# Redesigning a minibinder against a Cytophagales DUF4180 protein

The surface covered by this binder is a patch of helix and loop on a DUF4180 domain-containing protein from Cytophagales. Two neighbouring phenylalanines lie there among small hydrophobic, polar and charged residues, and the 77-residue binder lays two helices across them. All structures here are predictions, and every outcome is calculated from them rather than measured.

Target sequence: MQVVLDSANINICYDPARKRLYQTWKGYLSVEEFIIAIDISLEYFRKHDINSILSDTTDQAVLAKEGSDYAARVTQEMVKLGLEKIAFVMPKSFFAKLAVEDYTRNTHGRMVGHFSTREEADNWLDKIN

Starting binder: SEEELNAQLDALELELEREVEARVARVRERFGVSEEPEDPDSEAAVAAQAIILAIQDRARRKYDALSEALVEEHERQ

This is the structural model for those sequences.
């Protein structure tokens, strides 16, 4: 597992064995910080063999709609680069949960999964073979 | 302080959540649909869902505007 980004509010790791990015979001991020983290994830898709994302949003605070809209647009590029499935560990925050649900509606439903735990999310993503 | 800002943001979210829940409940009552409708494709369920999504979207935009104002005020301090 390689550390891609590590800050107070966002950790991103890459697992080449699983072809997976792990994103862990905590607390409040500005839209600018969120966009930077999404762009770094996209850069990794361009340089590495990646087919899945586990996005742990359990402790993510509310994100402005501009940010979630950006993530949905970038996802379309990631699909062209090999993304097959995205698993969310669902947030506790009311508006953060609405943001994840909105993202899911704007994405192909079969590729997005919602889970209560990282273990369930990982197990679902492991079925990509 | 950052702790005071976070407390204000949490309070704002809770208030708006309660408003959304109240409005969504009234929409469901008006259209005669439950949270998990027996026929989600019925005209009533489709109409109610469209209104519920609009209520939620408006609340997200309201939170965005009000939270931005709180952050700006604290940054001036």
């Amino acid at each position: 597992m390689q550390v891609v980004l590590d800050s107070a509010n966002i950790n991103i790791c890459y697992d080449p064995a699983r072809k997976r990015l792990y994103q862990t979001w905590k607390g409040y991020l500005s839209v600018e910080e969120f966009i930077i983290a999404i762009d770094i994830s996209l850069e990794y898709f361009r340089k590495h063999d990646i087919n899945s994302i586990l996005s742990d949003t359990t402790d993510q605070a509310v994100l402005a709609k501009e940010g979630s809209d950006y993530a949905a647009r970038v996802t379309q590029e990631m699909v062209k680069l090999g993304l097959e499935k995205i698993a969310f560990v669902m947030p506790k925050s009311f508006f953060a949960k609405l943001a994840v649900e909105d993202y899911t509606r704007n994405t192909h439903g079969r590729m997005v999964g919602h889970f209560s735990t990282r273990e369930e999310a990982d197990n679902w993503l492991d079925k990509i073979n | 302080s950052e702790e005071e800002l976070n407390a204000q943001l949490d309070a704002l979210e809770l208030e708006l959540e309660r408003e959304v829940e109240a409005r969504v409940a009234r929409v469901r009552e008006r259209f005669g649909v439950s949270e998990e409708p027996e026929d989600p494709d019925s005209e009533a369920a489709v109409a109610a869902q469209a209104i519920i999504l609009a209520i939620q979207d408006r609340a997200r935009r309201k939170y965005d505007a009000l939270s931005e104002a709180l952050v700006e005020e604290h940054e001036r301090q």

Each variant is built on the best design so far, the incumbent, and compared with it. Changes are always in the binder.

## Glu13Leu

Predicted binding is greatly reduced by Glu13Leu. In the binder's first helix, Glu13 hydrogen-bonds to the target's Ser93 and to the backbone of Phe94 and Phe95. Leucine's side chain can make none of these bonds, which probably explains why the variant cannot be placed reliably on the target.

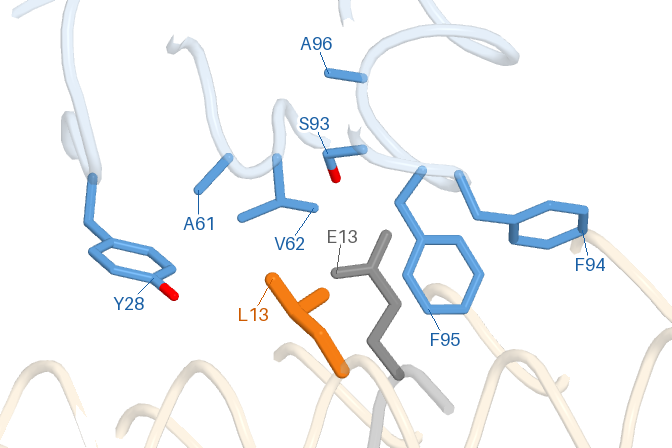
Glu13Leu near target Ser93, Phe94 and Phe95, with the old side chain gray, the new one orange and target residues blue. Only one of the repeated predictions is pictured each time, with dashes for its possible hydrogen bonds; the text counts only contacts that most of the models share.

## Ala59Thr

With Ala59Thr, predicted affinity falls. Both residues touch the target's Phe95 from the second helix, so the contacts offer no clear cause. A branched, partly polar side chain may fit poorly so close to the ring.

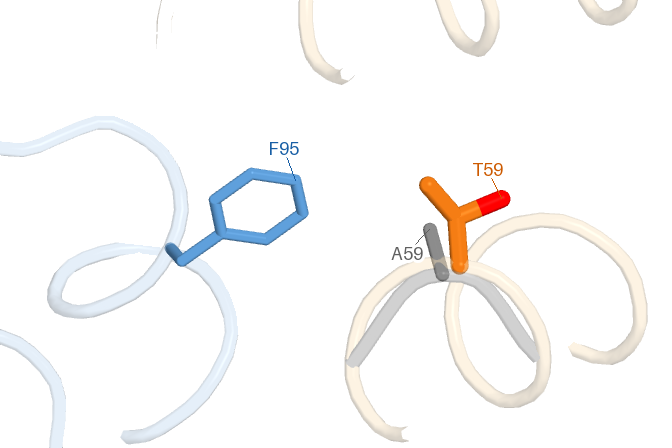
Ala59Thr beside target Phe95.

## Glu13Asp+Asp64Pro

Computed binding drops sharply for Glu13Asp+Asp64Pro, and no dependable complex emerges. Aspartate keeps the charge at 13 but may be too short to reach the target's backbone. Proline removes Asp64's hydrogen bond to the backbone of target Lys65 and could distort the second helix. Either might be responsible.

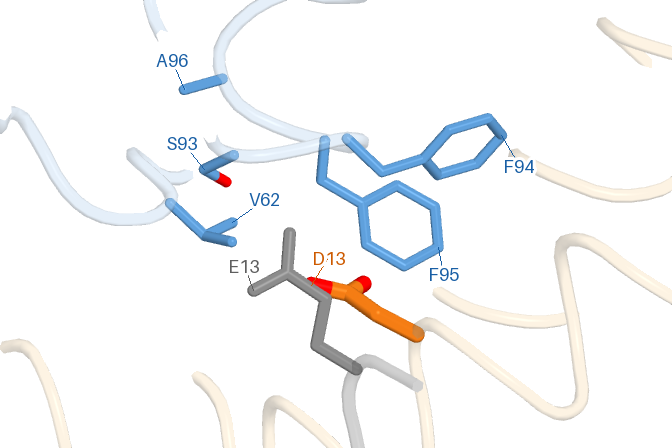
Glu13Asp, overlaid on the incumbent's pose, near target Ser93, Phe94 and Phe95.

## Asp64Gln

Asp64Gln leaves predicted binding essentially unchanged, and the incumbent stays. Glutamine still rests against the target's Ala64 but loses the hydrogen bond to the Lys65 backbone, suggesting that this bond is dispensable.

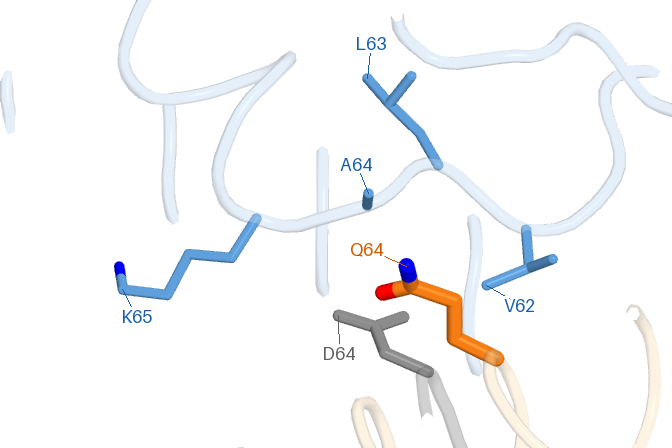
Asp64Gln beside target Ala64 and Lys65.

## Tyr63Phe

Predicted affinity holds about level with Tyr63Phe, which is not adopted. Either ring lies against the target's Val62 and Phe95, so the hydroxyl appears to add little in this design.

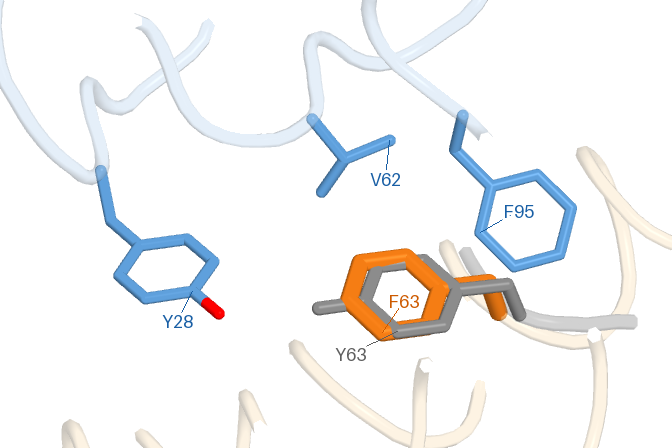
Tyr63Phe among target Tyr28, Val62 and Phe95.

## Glu17Asp

The modelled interaction becomes much weaker with Glu17Asp. Glu17 lies against the target's Phe94, whereas the aspartate variant finds no convincing position on the target. Because the charge is preserved, the missing methylene group seems to matter, perhaps by supplying surface for the ring to rest on.

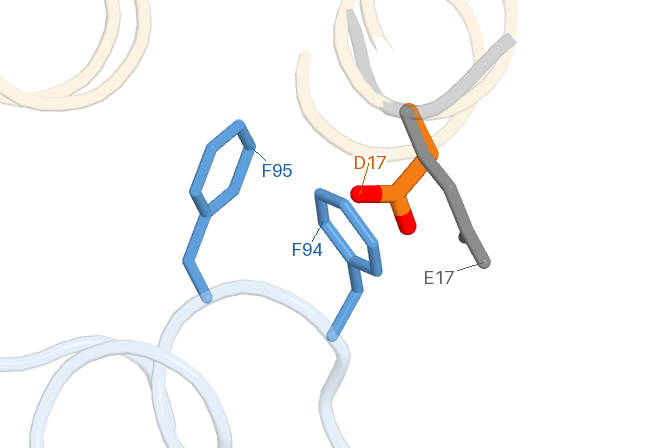
Glu17Asp, overlaid on the incumbent's pose, near target Phe94 and Phe95.

## Ala59Gly+Arg61Glu

Ala59Gly+Arg61Glu improves predicted binding and becomes the incumbent. Glycine only grazes the target's Phe95, and neither residue at 61 makes a lasting contact. Elsewhere, binder Val20 now reaches Phe95 and Glu21 reaches Phe94, although Asp57 comes near the like charge of target Asp102. Extra room at 59 may let the helices settle around the rings, but the two changes cannot be credited separately.

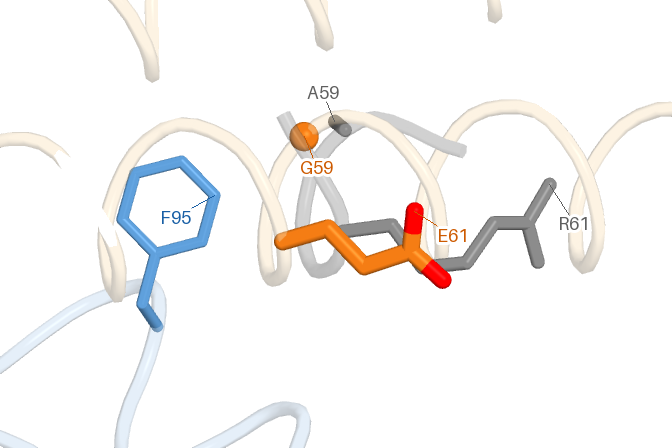
Ala59Gly+Arg61Glu, with target Phe95.

## Glu17Leu+Glu68Val

Predicted affinity is far lower for Glu17Leu+Glu68Val. Leu17 still meets the target's Phe94, and Val68 contacts Tyr28, which Glu68 only brushed. However, binder Glu21 leaves Phe94, and Arg60 loses a hydrogen bond to the backbone of target Leu63. The added hydrophobic surface apparently does not compensate, though the responsible change is uncertain.

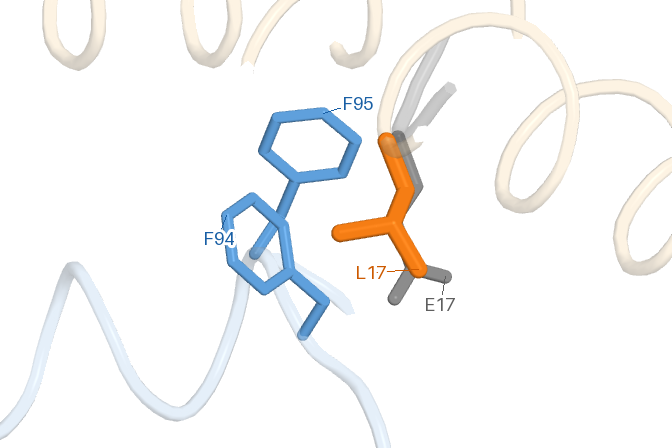
Glu17Leu beside target Phe94 and Phe95.

## Arg60Leu+Asp64Glu

Computed binding goes down with Arg60Leu+Asp64Glu. Arg60 hydrogen-bonds to the target's Ser68 and Leu63 backbone, forms a salt bridge with Asp102, and lies along Lys65, Phe95, Leu98 and Ala99. Leucine retains only Phe95. Glu64 keeps the contact with target Ala64 and bonds to the Lys65 backbone, so position 60 is the likelier cause, though it is not isolated.

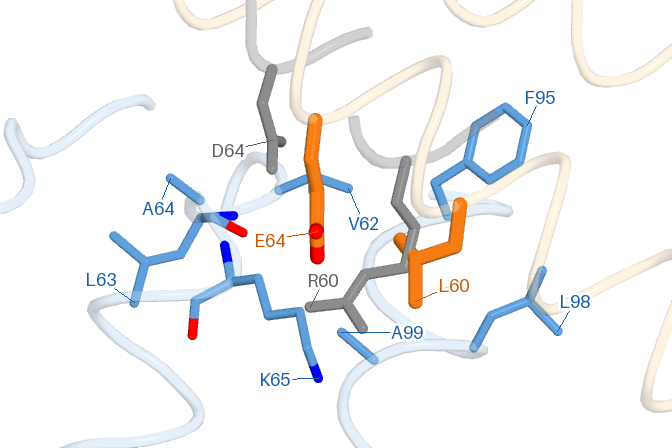
Arg60Leu+Asp64Glu among target Leu63, Ala64, Lys65, Phe95 and Leu98.

## Glu17Val

Glu17Val makes predicted affinity fall steeply. Valine touches both target phenylalanines, yet binder Glu13 loses its bond to the Phe95 backbone and Glu21 loses Phe94. Together with the aspartate and leucine variants, this suggests that position 17 needs glutamate's combination of length and a polar tip.

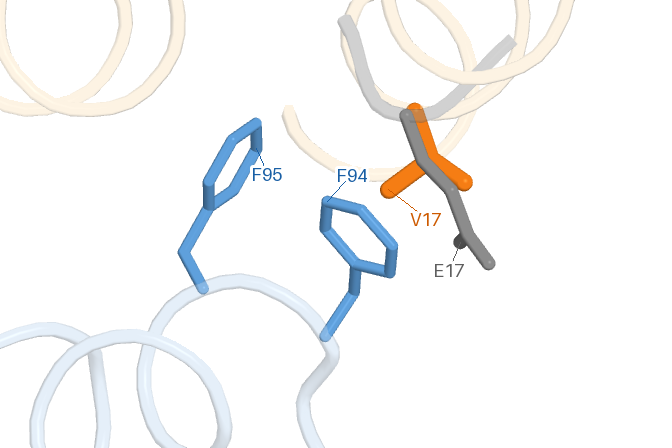
Glu17Val beside target Phe94 and Phe95.

## Val20Ala+Glu21Arg

Predicted binding is severely reduced by Val20Ala+Glu21Arg, and the model gives no trustworthy arrangement of the two proteins. Val20 had covered the target's Phe94 and Phe95, with Glu21 also against Phe94. Shrinking one side chain and reversing the other's charge plausibly dismantles this cover, but their shares are unknown.

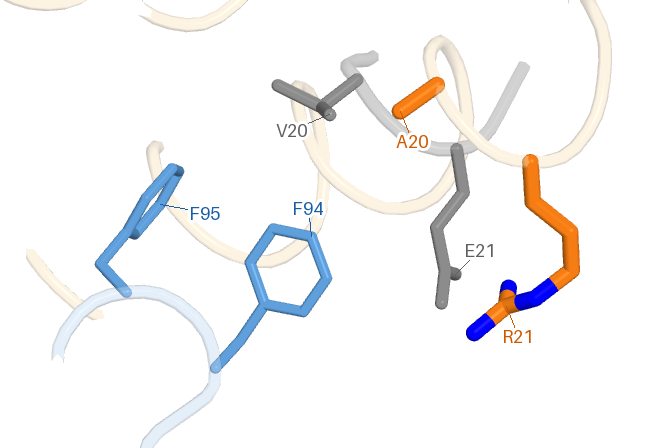
Val20Ala+Glu21Arg, overlaid on the incumbent's pose, near target Phe94 and Phe95.

## Arg60His

The modelled interaction gets stronger with Arg60His, which is carried forward. Histidine gives up the target's Ser68, Leu98, Ala99 and Asp102, but keeps the Leu63 backbone bond and the contacts with Lys65 and Phe95. Being mostly neutral, it also avoids placing a positive charge beside Lys65, and binder Asp57 no longer sits near Asp102.

Binder Asn6, Leu9 and Asp10 now engage target Tyr28, while Val71 leaves that ring and Val20 leaves Phe95. Relief of repulsion and this reseating may together outweigh the lost salt bridge.

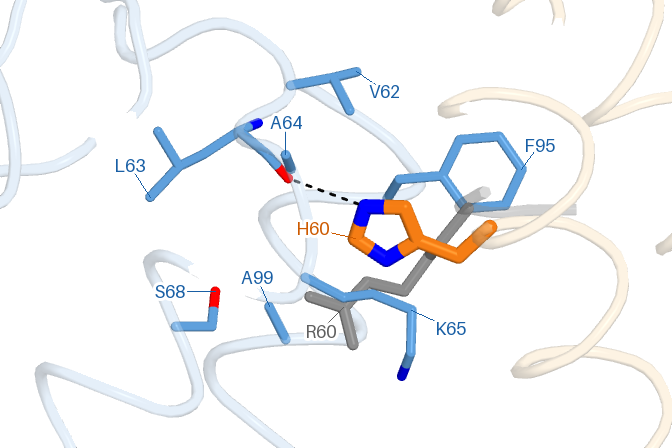
Arg60His among target Leu63, Lys65, Ser68, Phe95 and Ala99.

## Val20Ile+His60Leu

For Val20Ile+His60Leu, computed binding goes down markedly. Ile20 reaches both target phenylalanines, but Leu60 touches only Phe95, losing Lys65 and the Leu63 backbone bond. Binder Asp10 also loses its backbone bond to Tyr28, and Glu21 slips off Phe94. Both leucine variants thus point to a need for hydrogen bonding at 60, although each carries a second change.

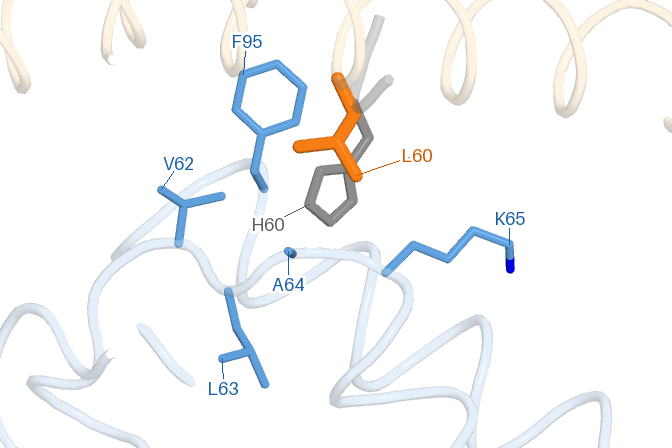
His60Leu among target Leu63, Lys65 and Phe95.

## Tyr63Ile

Predicted affinity is much lower with Tyr63Ile. Isoleucine still touches the target's Val62 and Phe95, but binder Asn6 and Asp10 lose their hold on Tyr28, despite Val71 returning to it and Val20 to Phe95. Since phenylalanine was tolerated earlier, a flat aromatic ring at 63 probably helps to seat the helices.

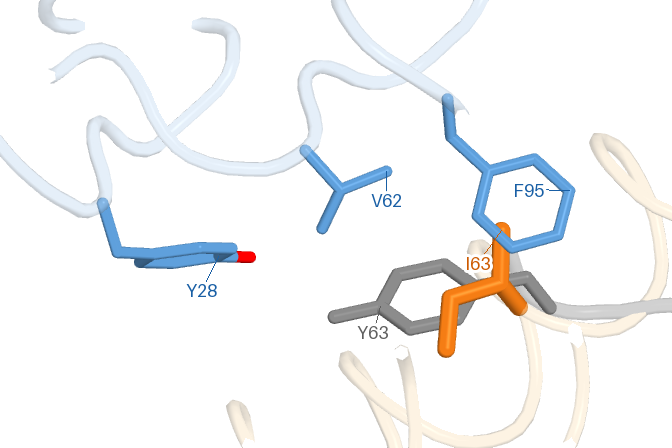
Tyr63Ile among target Tyr28, Val62 and Phe95.

## Leu9Arg

Predicted affinity rises with Leu9Arg, making this variant the incumbent. Arginine, like leucine, lies against the target's Tyr28, and its positive end may interact favorably with the ring. Binder Tyr63 also gains a hydrogen bond to Tyr28, and His60 reaches target Val62, so some of the benefit may be indirect.

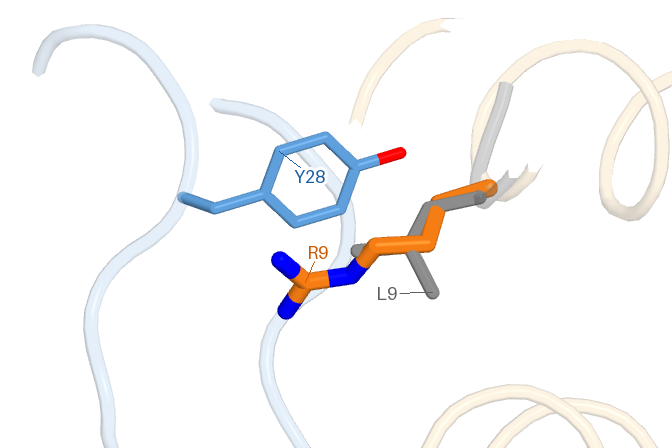
Leu9Arg beside target Tyr28.

## Glu13Gln+Glu17Asp

Glu13Gln+Glu17Asp greatly weakens the modelled interaction, leaving the binder's placement uncertain. Glutamine removes the charge that faced the target's Ser93 and the Phe94 and Phe95 backbone, while aspartate shortens the side chain against Phe94. Glu17Asp was already very damaging alone, so little can be concluded about Gln13.

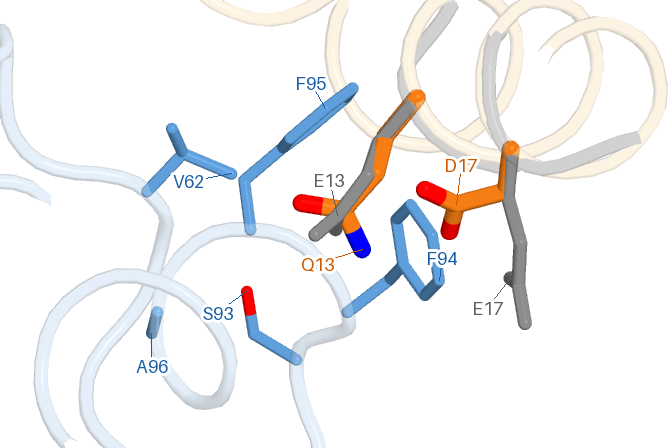
Glu13Gln+Glu17Asp, overlaid on the incumbent's pose, near target Ser93, Phe94 and Phe95.

## The resulting design

The best design combines Leu9Arg, Ala59Gly, Arg60His and Arg61Glu. Its predicted binding is far stronger than the starting binder's, and its interface is modelled with confidence. In this complex, binder Asp57 forms a salt bridge with target Lys65, and Glu61 rests against the same lysine.

Final binder: SEEELNAQRDALELELEREVEARVARVRERFGVSEEPEDPDSEAAVAAQAIILAIQDRGHEKYDALSEALVEEHERQ

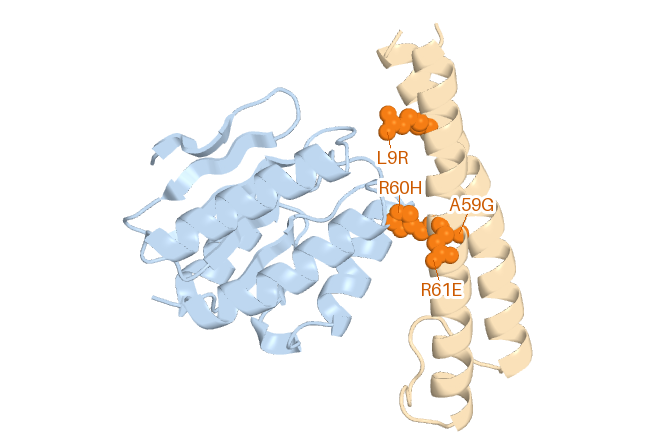
The final complex, with the target pale blue, the binder pale orange and the side chains that differ from the start as orange spheres.

## What this target asks of a binder

The predictions favor a binder that surrounds the target's Phe94 and Phe95 while satisfying the backbone beside them. Glutamate at binder position 13 supplies the hydrogen bonds. Leu16, Glu17, Val20 and Glu21 cover the rings, and glutamate is preferred at 17 over every replacement tried.

On the second helix, the models favor a very small residue at 59, an aromatic ring at 63, and histidine at 60, where it bonds to the target's Leu63 backbone without setting a positive charge against Lys65. Position 64 tolerates glutamine. Around target Tyr28, they favor Arg9, accompanied by contacts from Asn6, Asp10 and Tyr63.

The predictions argue against shortening Glu17, putting threonine at 59 or isoleucine at 63, and trading the polar side chains at 13, 17 and probably 60 for aliphatic ones. Even beside exposed aromatic rings, a more hydrophobic residue can cost the hydrogen bonds and fit that appear to hold the binder in place.